The target is an anti-anti-sigma factor from Micromonospora pattaloongensis.

Target sequence: MGATTKSTVPLVEVAITDDIDTAAVPALTATFTEILSLRPHRVVVDLAECRGLDAAGVGMLLDVHRRLWRDGALLTLRSPTPRLRRILDLARVGHVLHIAADDGETP

Starting minibinder: MVLLRFGRKHPGAGDVQIIERPGHTIYIYTRESLKKLYKAIRRRFLELMAKGDNLTPEEEREARRAASNMRDIKEILRETQ

In silico complex, binder last:
Amino acid sequence: MGATTKSTVPLVEVAITDDIDTAAVPALTATFTEILSLRPHRVVVDLAECRGLDAAGVGMLLDVHRRLWRDGALLTLRSPTPRLRRILDLARVGHVLHIAADDGETP
Amino acid sequence: MVLLRFGRKHPGAGDVQIIERPGHTIYIYTRESLKKLYKAIRRRFLELMAKGDNLTPEEEREARRAASNMRDIKEILRETQ
């Protein structure tokens, strides 16, 4: 019986304060690649201060989800603004990406 | 979850590795830093609950966030052993 994939990093959180768009994707992709090398159990992306999200950004988040899922890990998007939530809903990603309920979120 | 901001507000949260980048900040937890953070959040939560009906609206928000954070941390610790 081989060792299971076991994380020594239970949680990584990433607070994003700029747009998640074509311009930001290269830097964020590099960051998430570094995070994935830590083999985290859970990754939370805090969107409370994130103002924008385009198709490239959605694509990046889906790729991060797929890479984590292969390791048995979970990606959670937390506290998206109403605008970002609408974009995520229109992209039909709510059944793939775990979006944490807004716990009465106050910016 | 406000753990990212709690990490800077809690005395015990210095166990969290923080990496600041343009446009985003990375917080990296260990089991031990999560356990310490849980205890700090629980202590603050209990202090707020001890006030009974005398919470300000800000304190009520803080208590709700603390309860949510405690649930999330407990689940993560359970799932990772």

All structures and binding outcomes here are computed predictions, not measurements.

Q: The starting design is our first reference. Its Y27 pairs backbones with target E13, while I28 rests on target V12 and L38, L34 on target P10 and L11, and E79 on target H41. What does Y27E/I28P/L34F/E79F do?

A: Predicted affinity is far lower, and the variant has no reliable placement. Proline probably distorts the binder's pairing strand, and E27 may repel target E13, but neither edit is tested alone.

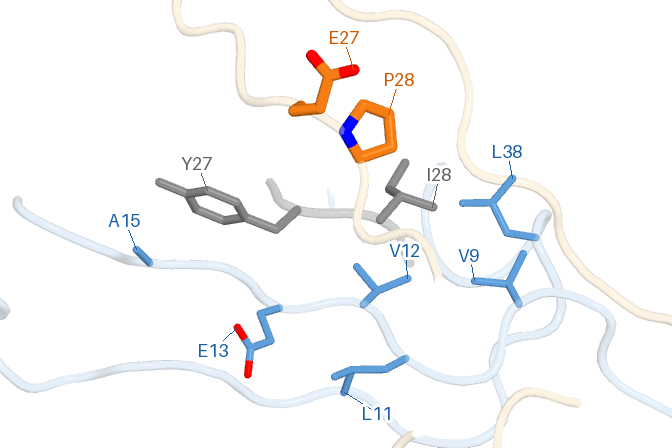
I28P and Y27E overlaid on the reference pose near target V12, E13 and L38, with old side chains gray, new ones orange and target residues blue. These views use one predicted model apiece and draw its polar contacts as dashes; the text counts only contacts that most of the models share.

Q: Binder R5 forms a salt bridge with target D46, I26 lies against target T31 and I35, and T30 grazes target P10. What follows from R5N/I26V/T30V?

A: Predicted binding is about unchanged, and the reference stays. The salt bridge goes, while the smaller V26 still reaches target I35, which may be enough hydrophobic contact here.

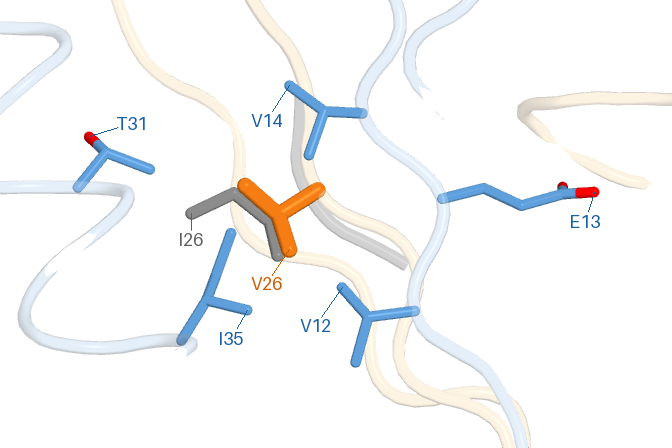
I26V beside target V14, T31 and I35.

Q: On the binder's strand, H24 nestles among target V14, I16, L28 and T31, and Y29 engages target L11 and E13. Helical L4 and R31 make only glancing contact. How does L4K/H24Q/Y29N/R31A fare?

A: The modelled interaction gets weaker. Binder Q24 and N29 both form hydrogen bonds, but Q24 retains only target T31, so lost hydrophobic packing is a plausible cause.

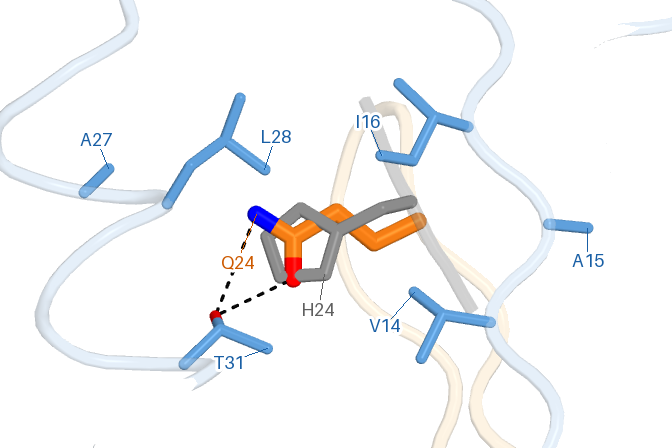
H24Q among target V14, I16, L28 and T31.

Q: Binder M1 brushes target R78, and I76, in the third helix, meets target P10 and R42. G7 and A40 have no lasting contact. What about M1F/G7L/A40S/I76L?

A: It is predicted to strengthen binding and becomes the reference. Binder F1 lies against target L11 and R42, with a backbone hydrogen bond to target R78, and L76 also reaches target L11. Covering that leucine may help, though no edit is isolated.

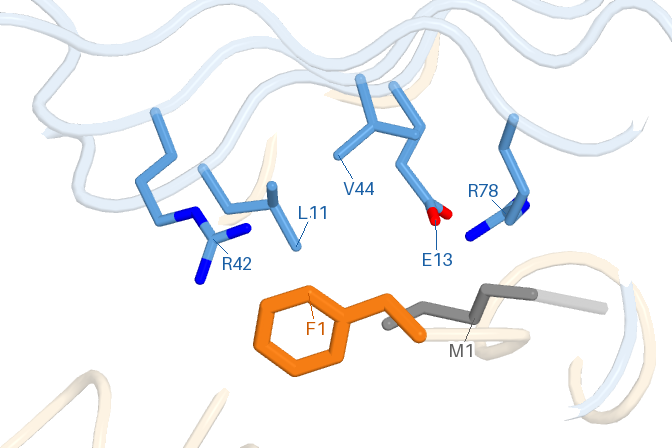
M1F near target L11, R42 and R78.

Q: Binder G23, in a loop, pairs backbones with target T17 and D18. R31 and L34, in the second helix, touch target P10, and R8 skims target A15. What does R8F/G23S/R31S/L34Y bring?

A: The modelled interaction gets much weaker. Binder S23 loses the bond to target D18, S31 bonds to target T8, and Y34 moves to target L11. Giving up both contacts with target P10 may be the costly part.

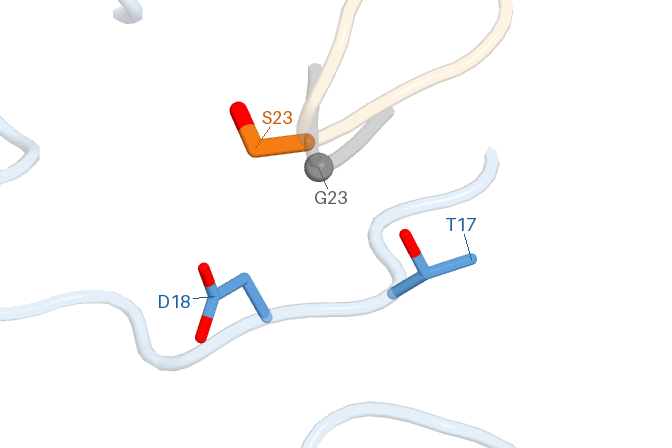
G23S beside target T17 and D18.

Q: Binder Y29 pairs with target L11 and hydrogen-bonds to target E13. L4 contacts target E13 and D46, G23 holds the target's T17 loop, and Q81 is free. What happens with L4Q/G23M/Y29K/Q81I?

A: Predicted affinity drops sharply, with no dependable pose. Losing the ring at binder position 29 may matter, but there are no contacts to confirm it.

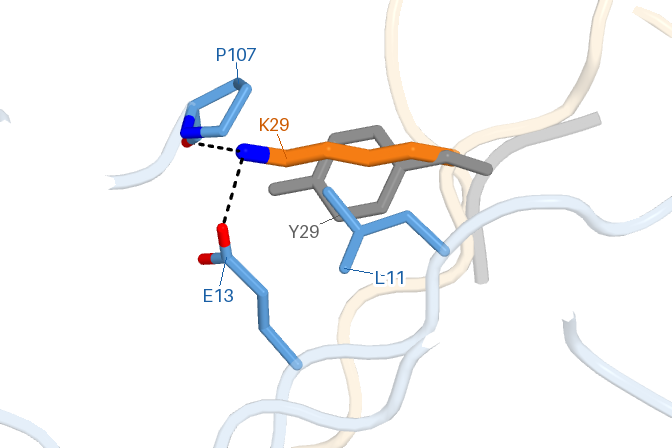
Y29K near target L11 and E13.

Q: Binder F1 and L76 both touch target L11 and R42, V2 grazes target R78, and L4 leans on target D46. Where does F1M/V2I/L4S/L76V land?

A: About level in predicted affinity, so it is not kept. Binder M1 loses target R42 and V76 loses target L11, but I2 settles against target D46 and R78, and S4 adds a hydrogen bond to target E13. These changes may cancel.

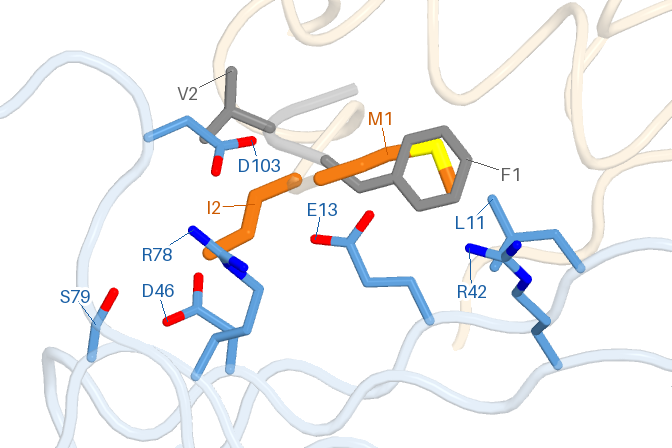
V2I and F1M near target L11, D46 and R78.

Q: Binder R5 bridges to target D102, I28 touches target V9 and L38, Y29 pairs with target L11, and L34 meets target P10. What comes of R5A/I28F/Y29E/L34F?

A: It is predicted to weaken binding greatly. Binder E29 loses its backbone pairing, and F28 leaves target L38. A carboxylate near target E13, next to a bulkier residue, may loosen this end of the strand.

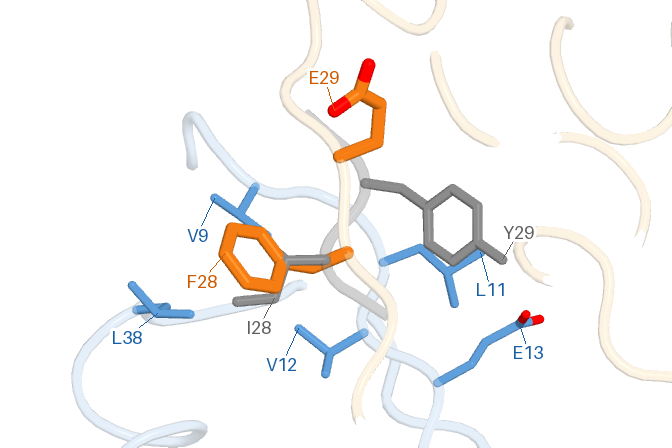
Y29E and I28F near target V9, L11, E13 and L38.

Q: Binder I26 covers target T31 and I35, L76 contacts target P10, L11 and R42, and E79 hydrogen-bonds to target H41. How does I26N/L76V/E79T compare?

A: Predicted affinity is much lower, and no trustworthy pose emerges. L76V has appeared in a neutral variant, so suspicion falls on the other edits, especially polar asparagine facing a largely hydrophobic patch.

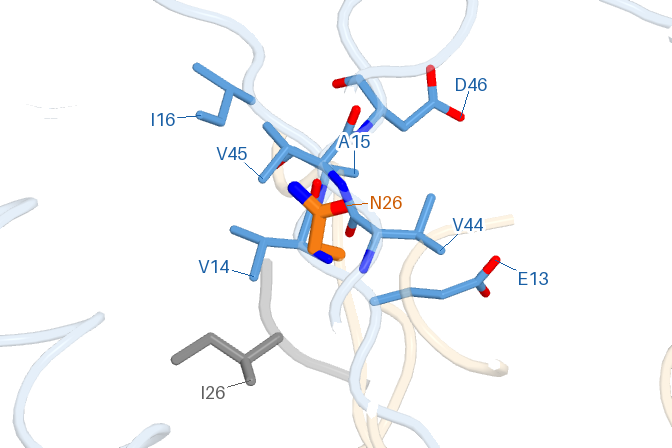
I26N overlaid on the reference pose, with target V14, I16 and V45.

Q: Binder V2 lightly touches target R78 and D102, T25 pairs backbones with target A15, and I41 has no stable contact. What does V2S/T25I/I41A change?

A: Little in predicted binding, and the reference stands. Binder S2 hydrogen-bonds to target E13, and I25 keeps the pairing, probably because isoleucine, like threonine, suits a strand.

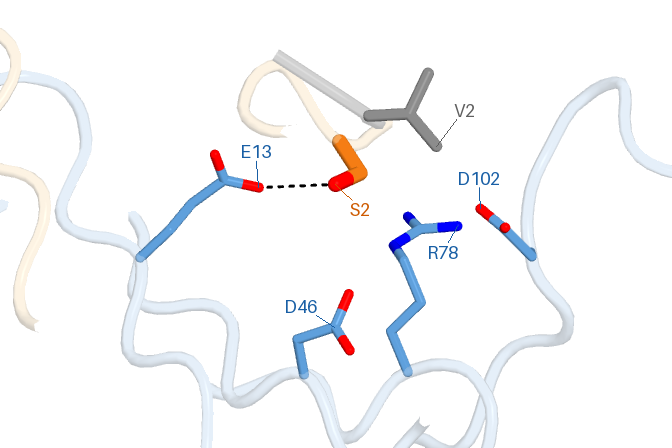
V2S near target E13, R78 and D102.

Q: Binder I26 faces the target helix at T31 and I35, and Y27 lies along target E13. T30 skims target V9 and P10, while Q81 is unengaged. What about I26R/Y27W/T30W/Q81T?

A: The modelled interaction gets far weaker, and the variant cannot be placed with confidence. Burying a charge at binder position 26 is a likely problem, though the tryptophans could contribute.

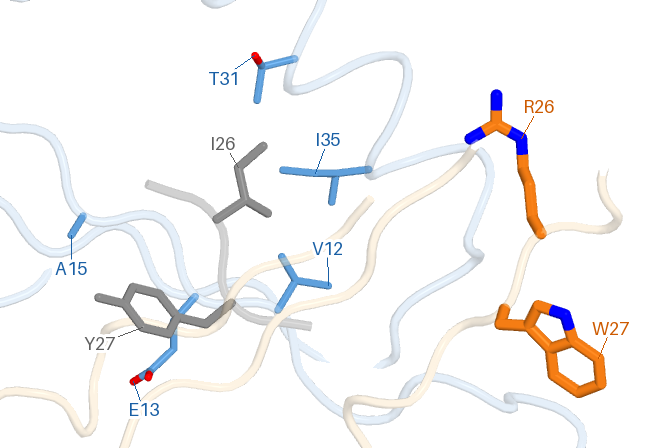
I26R and Y27W overlaid on the reference pose near target E13, T31 and I35.

Q: Binder H24 fills a hydrophobic patch while hydrogen-bonding to target T31. G23 bonds to target T17 and D18, and V2 brushes target R78. How does V2L/G23D/H24F fare?

A: Predicted affinity is lower. Binder F24 loses that hydrogen bond and target V14, D23 sits near like-charged target D18, and R21 loses its salt bridge to target E34. Repulsion and missing polar contacts may both count.

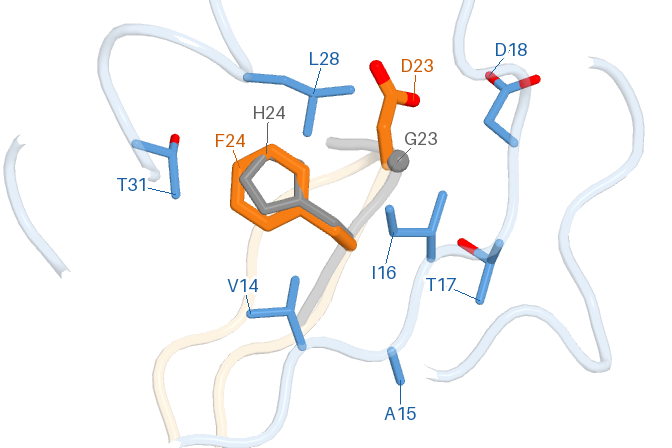
H24F and G23D near target V14, D18, L28 and T31.

Q: Binder R5 bridges to target D102 but lies near positive target R78. G23 pairs with target T17 and D18, and I28 meets target V9 and L38. What does R5E/G23A/I28M do?

A: The modelled interaction holds about steady, leaving the reference in place. Flexible M28 keeps both partners. Binder E5 disengages and A23 loses target D18, suggesting that those contacts are dispensable.

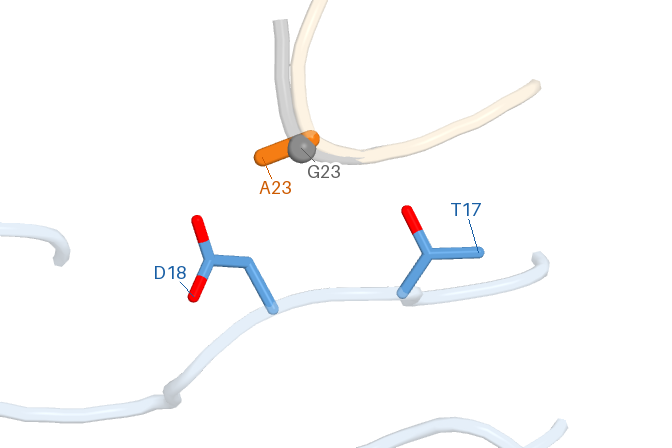
G23A beside target T17 and D18.

Q: Binder Y29 lies across target L11 and E13, which L3 only grazes, and E79 bonds to target H41. What follows from L3I/Y29N/E79M?

A: Predicted binding weakens steeply. Binder N29 keeps target L11 but loses target E13, M79 holds target H41 only through a backbone bond, and L76 leaves target P10. Loosening both strand and helix may explain the size of the drop.

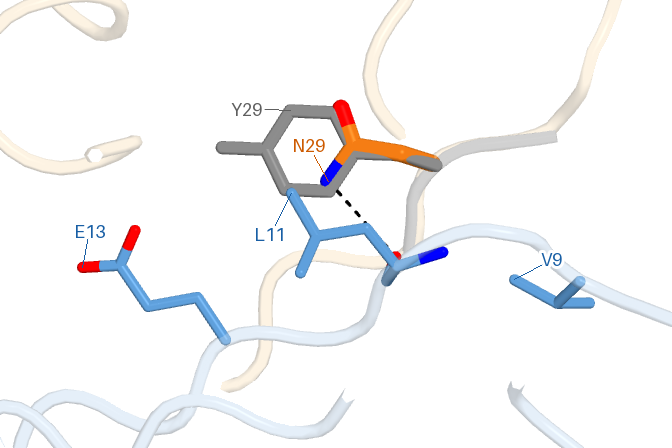
Y29N near target V9, L11 and E13.

Q: Binder L4 contacts target E13 and D46, while G23, H24 and E79 hydrogen-bond to target T17, T31 and H41, respectively. Where does L4Y/G23V/H24M/E79D land?

A: It is predicted to weaken binding. Binder M24 preserves histidine's packing without its hydrogen bond, and the shorter D79 loses target H41. Those losses may outweigh the new contacts of Y4 with target D102 and V23 with target D18.

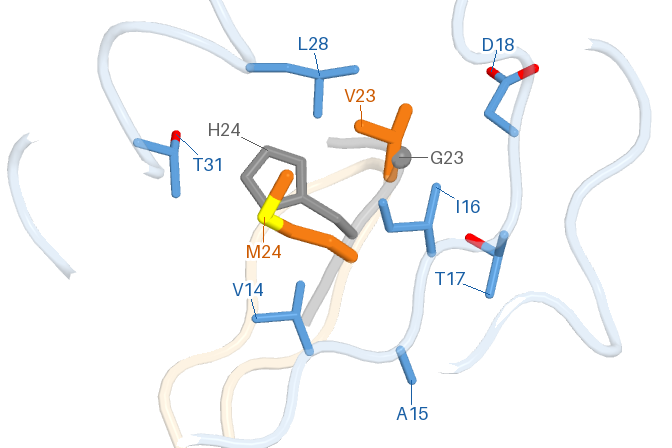
H24M and G23V near target I16, D18, L28 and T31.

Q: Binder G23 pairs with the target's T17 loop, and Y27, L34 and E79 rest on target E13, P10 and H41, respectively. What happens with G23M/Y27A/L34R/E79G?

A: Predicted affinity is far lower, and the binder shifts. M23 and A27 still pair with the target backbone, but binder L76 and T80 leave target P10. Side-chain packing seems necessary to support the pairing.

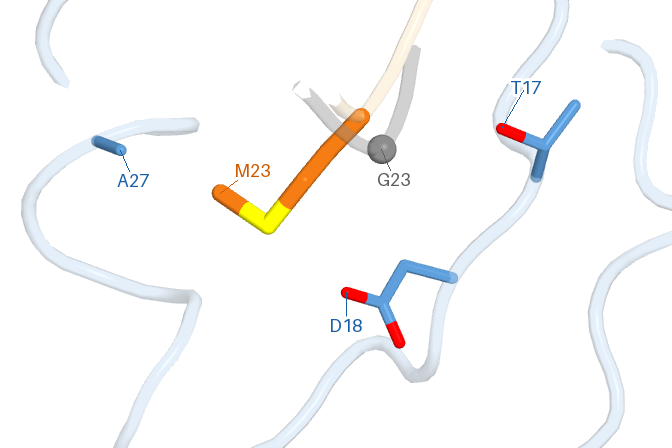
G23M near target T17, D18 and A27.

Q: Binder F1 touches target L11 and R42, K9 has no steady partner, and T25 meets target A15 only through its backbone. How does F1M/K9E/T25F compare?

A: The modelled interaction gets stronger, making this the reference. Binder F25 keeps the pairing and adds packing against target T17, while M1 retains target L11. E9 stays unengaged, but binder R8 gains a salt bridge to target E49. The ring's added surface may help, though the credit cannot be divided.

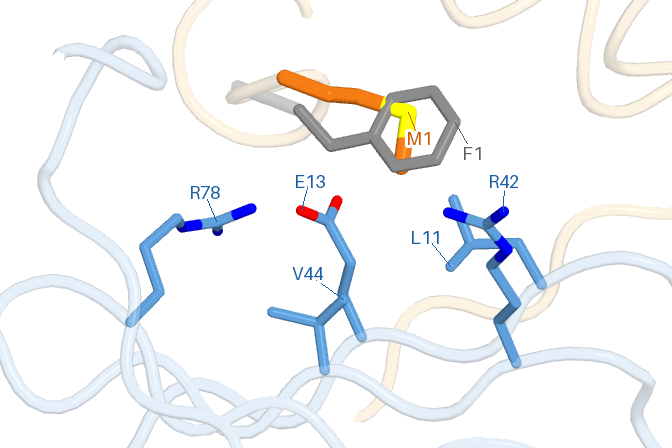
F1M near target L11, R42 and R78.

The best design carries G7L/K9E/T25F/A40S/I76L, with position 1 back to methionine, and its predicted affinity is far higher than the start's.

Final sequence: MVLLRFLREHPGAGDVQIIERPGHFIYIYTRESLKKLYKSIRRRFLELMAKGDNLTPEEEREARRAASNMRDIKELLRETQ

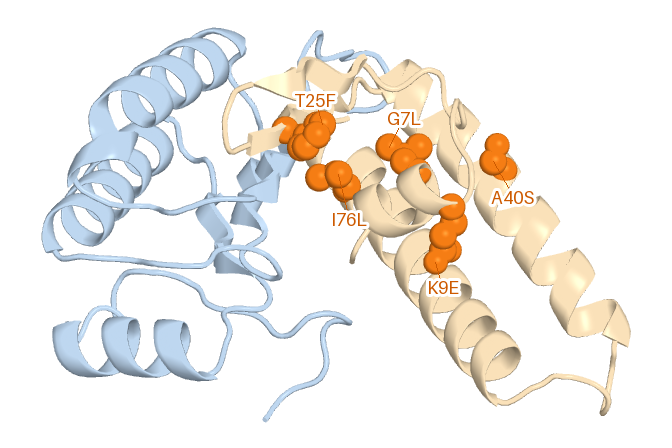
The final complex, with the target pale blue, the binder pale orange and side chains that differ from the start as orange spheres.

The predictions favor a binder whose residues 23, 25, 27 and 29 pair backbones with target T17, A15, E13 and L11. Because edits always come in groups, the side-chain preferences are inferences. Binder position 24 favors histidine, which both packs and hydrogen-bonds. Positions 26 and 28 suit moderate hydrophobic side chains: isoleucine, or valine at 26 and methionine at 28. Tyrosines at 27 and 29 cover target E13, and phenylalanine at 25 reaches target T17.

Beyond the strand, the predictions favor binder L34 and L76 against target P10, and binder E79 against target H41. The binder's N-terminal residues are more forgiving, and position 23 tolerates glycine or alanine. The edits to avoid appear to be proline in the strand, polar or charged residues at 26, replacements of H24, Y27, Y29, L34 or E79, and acidic residues on the pairing segment beside target E13 or D18.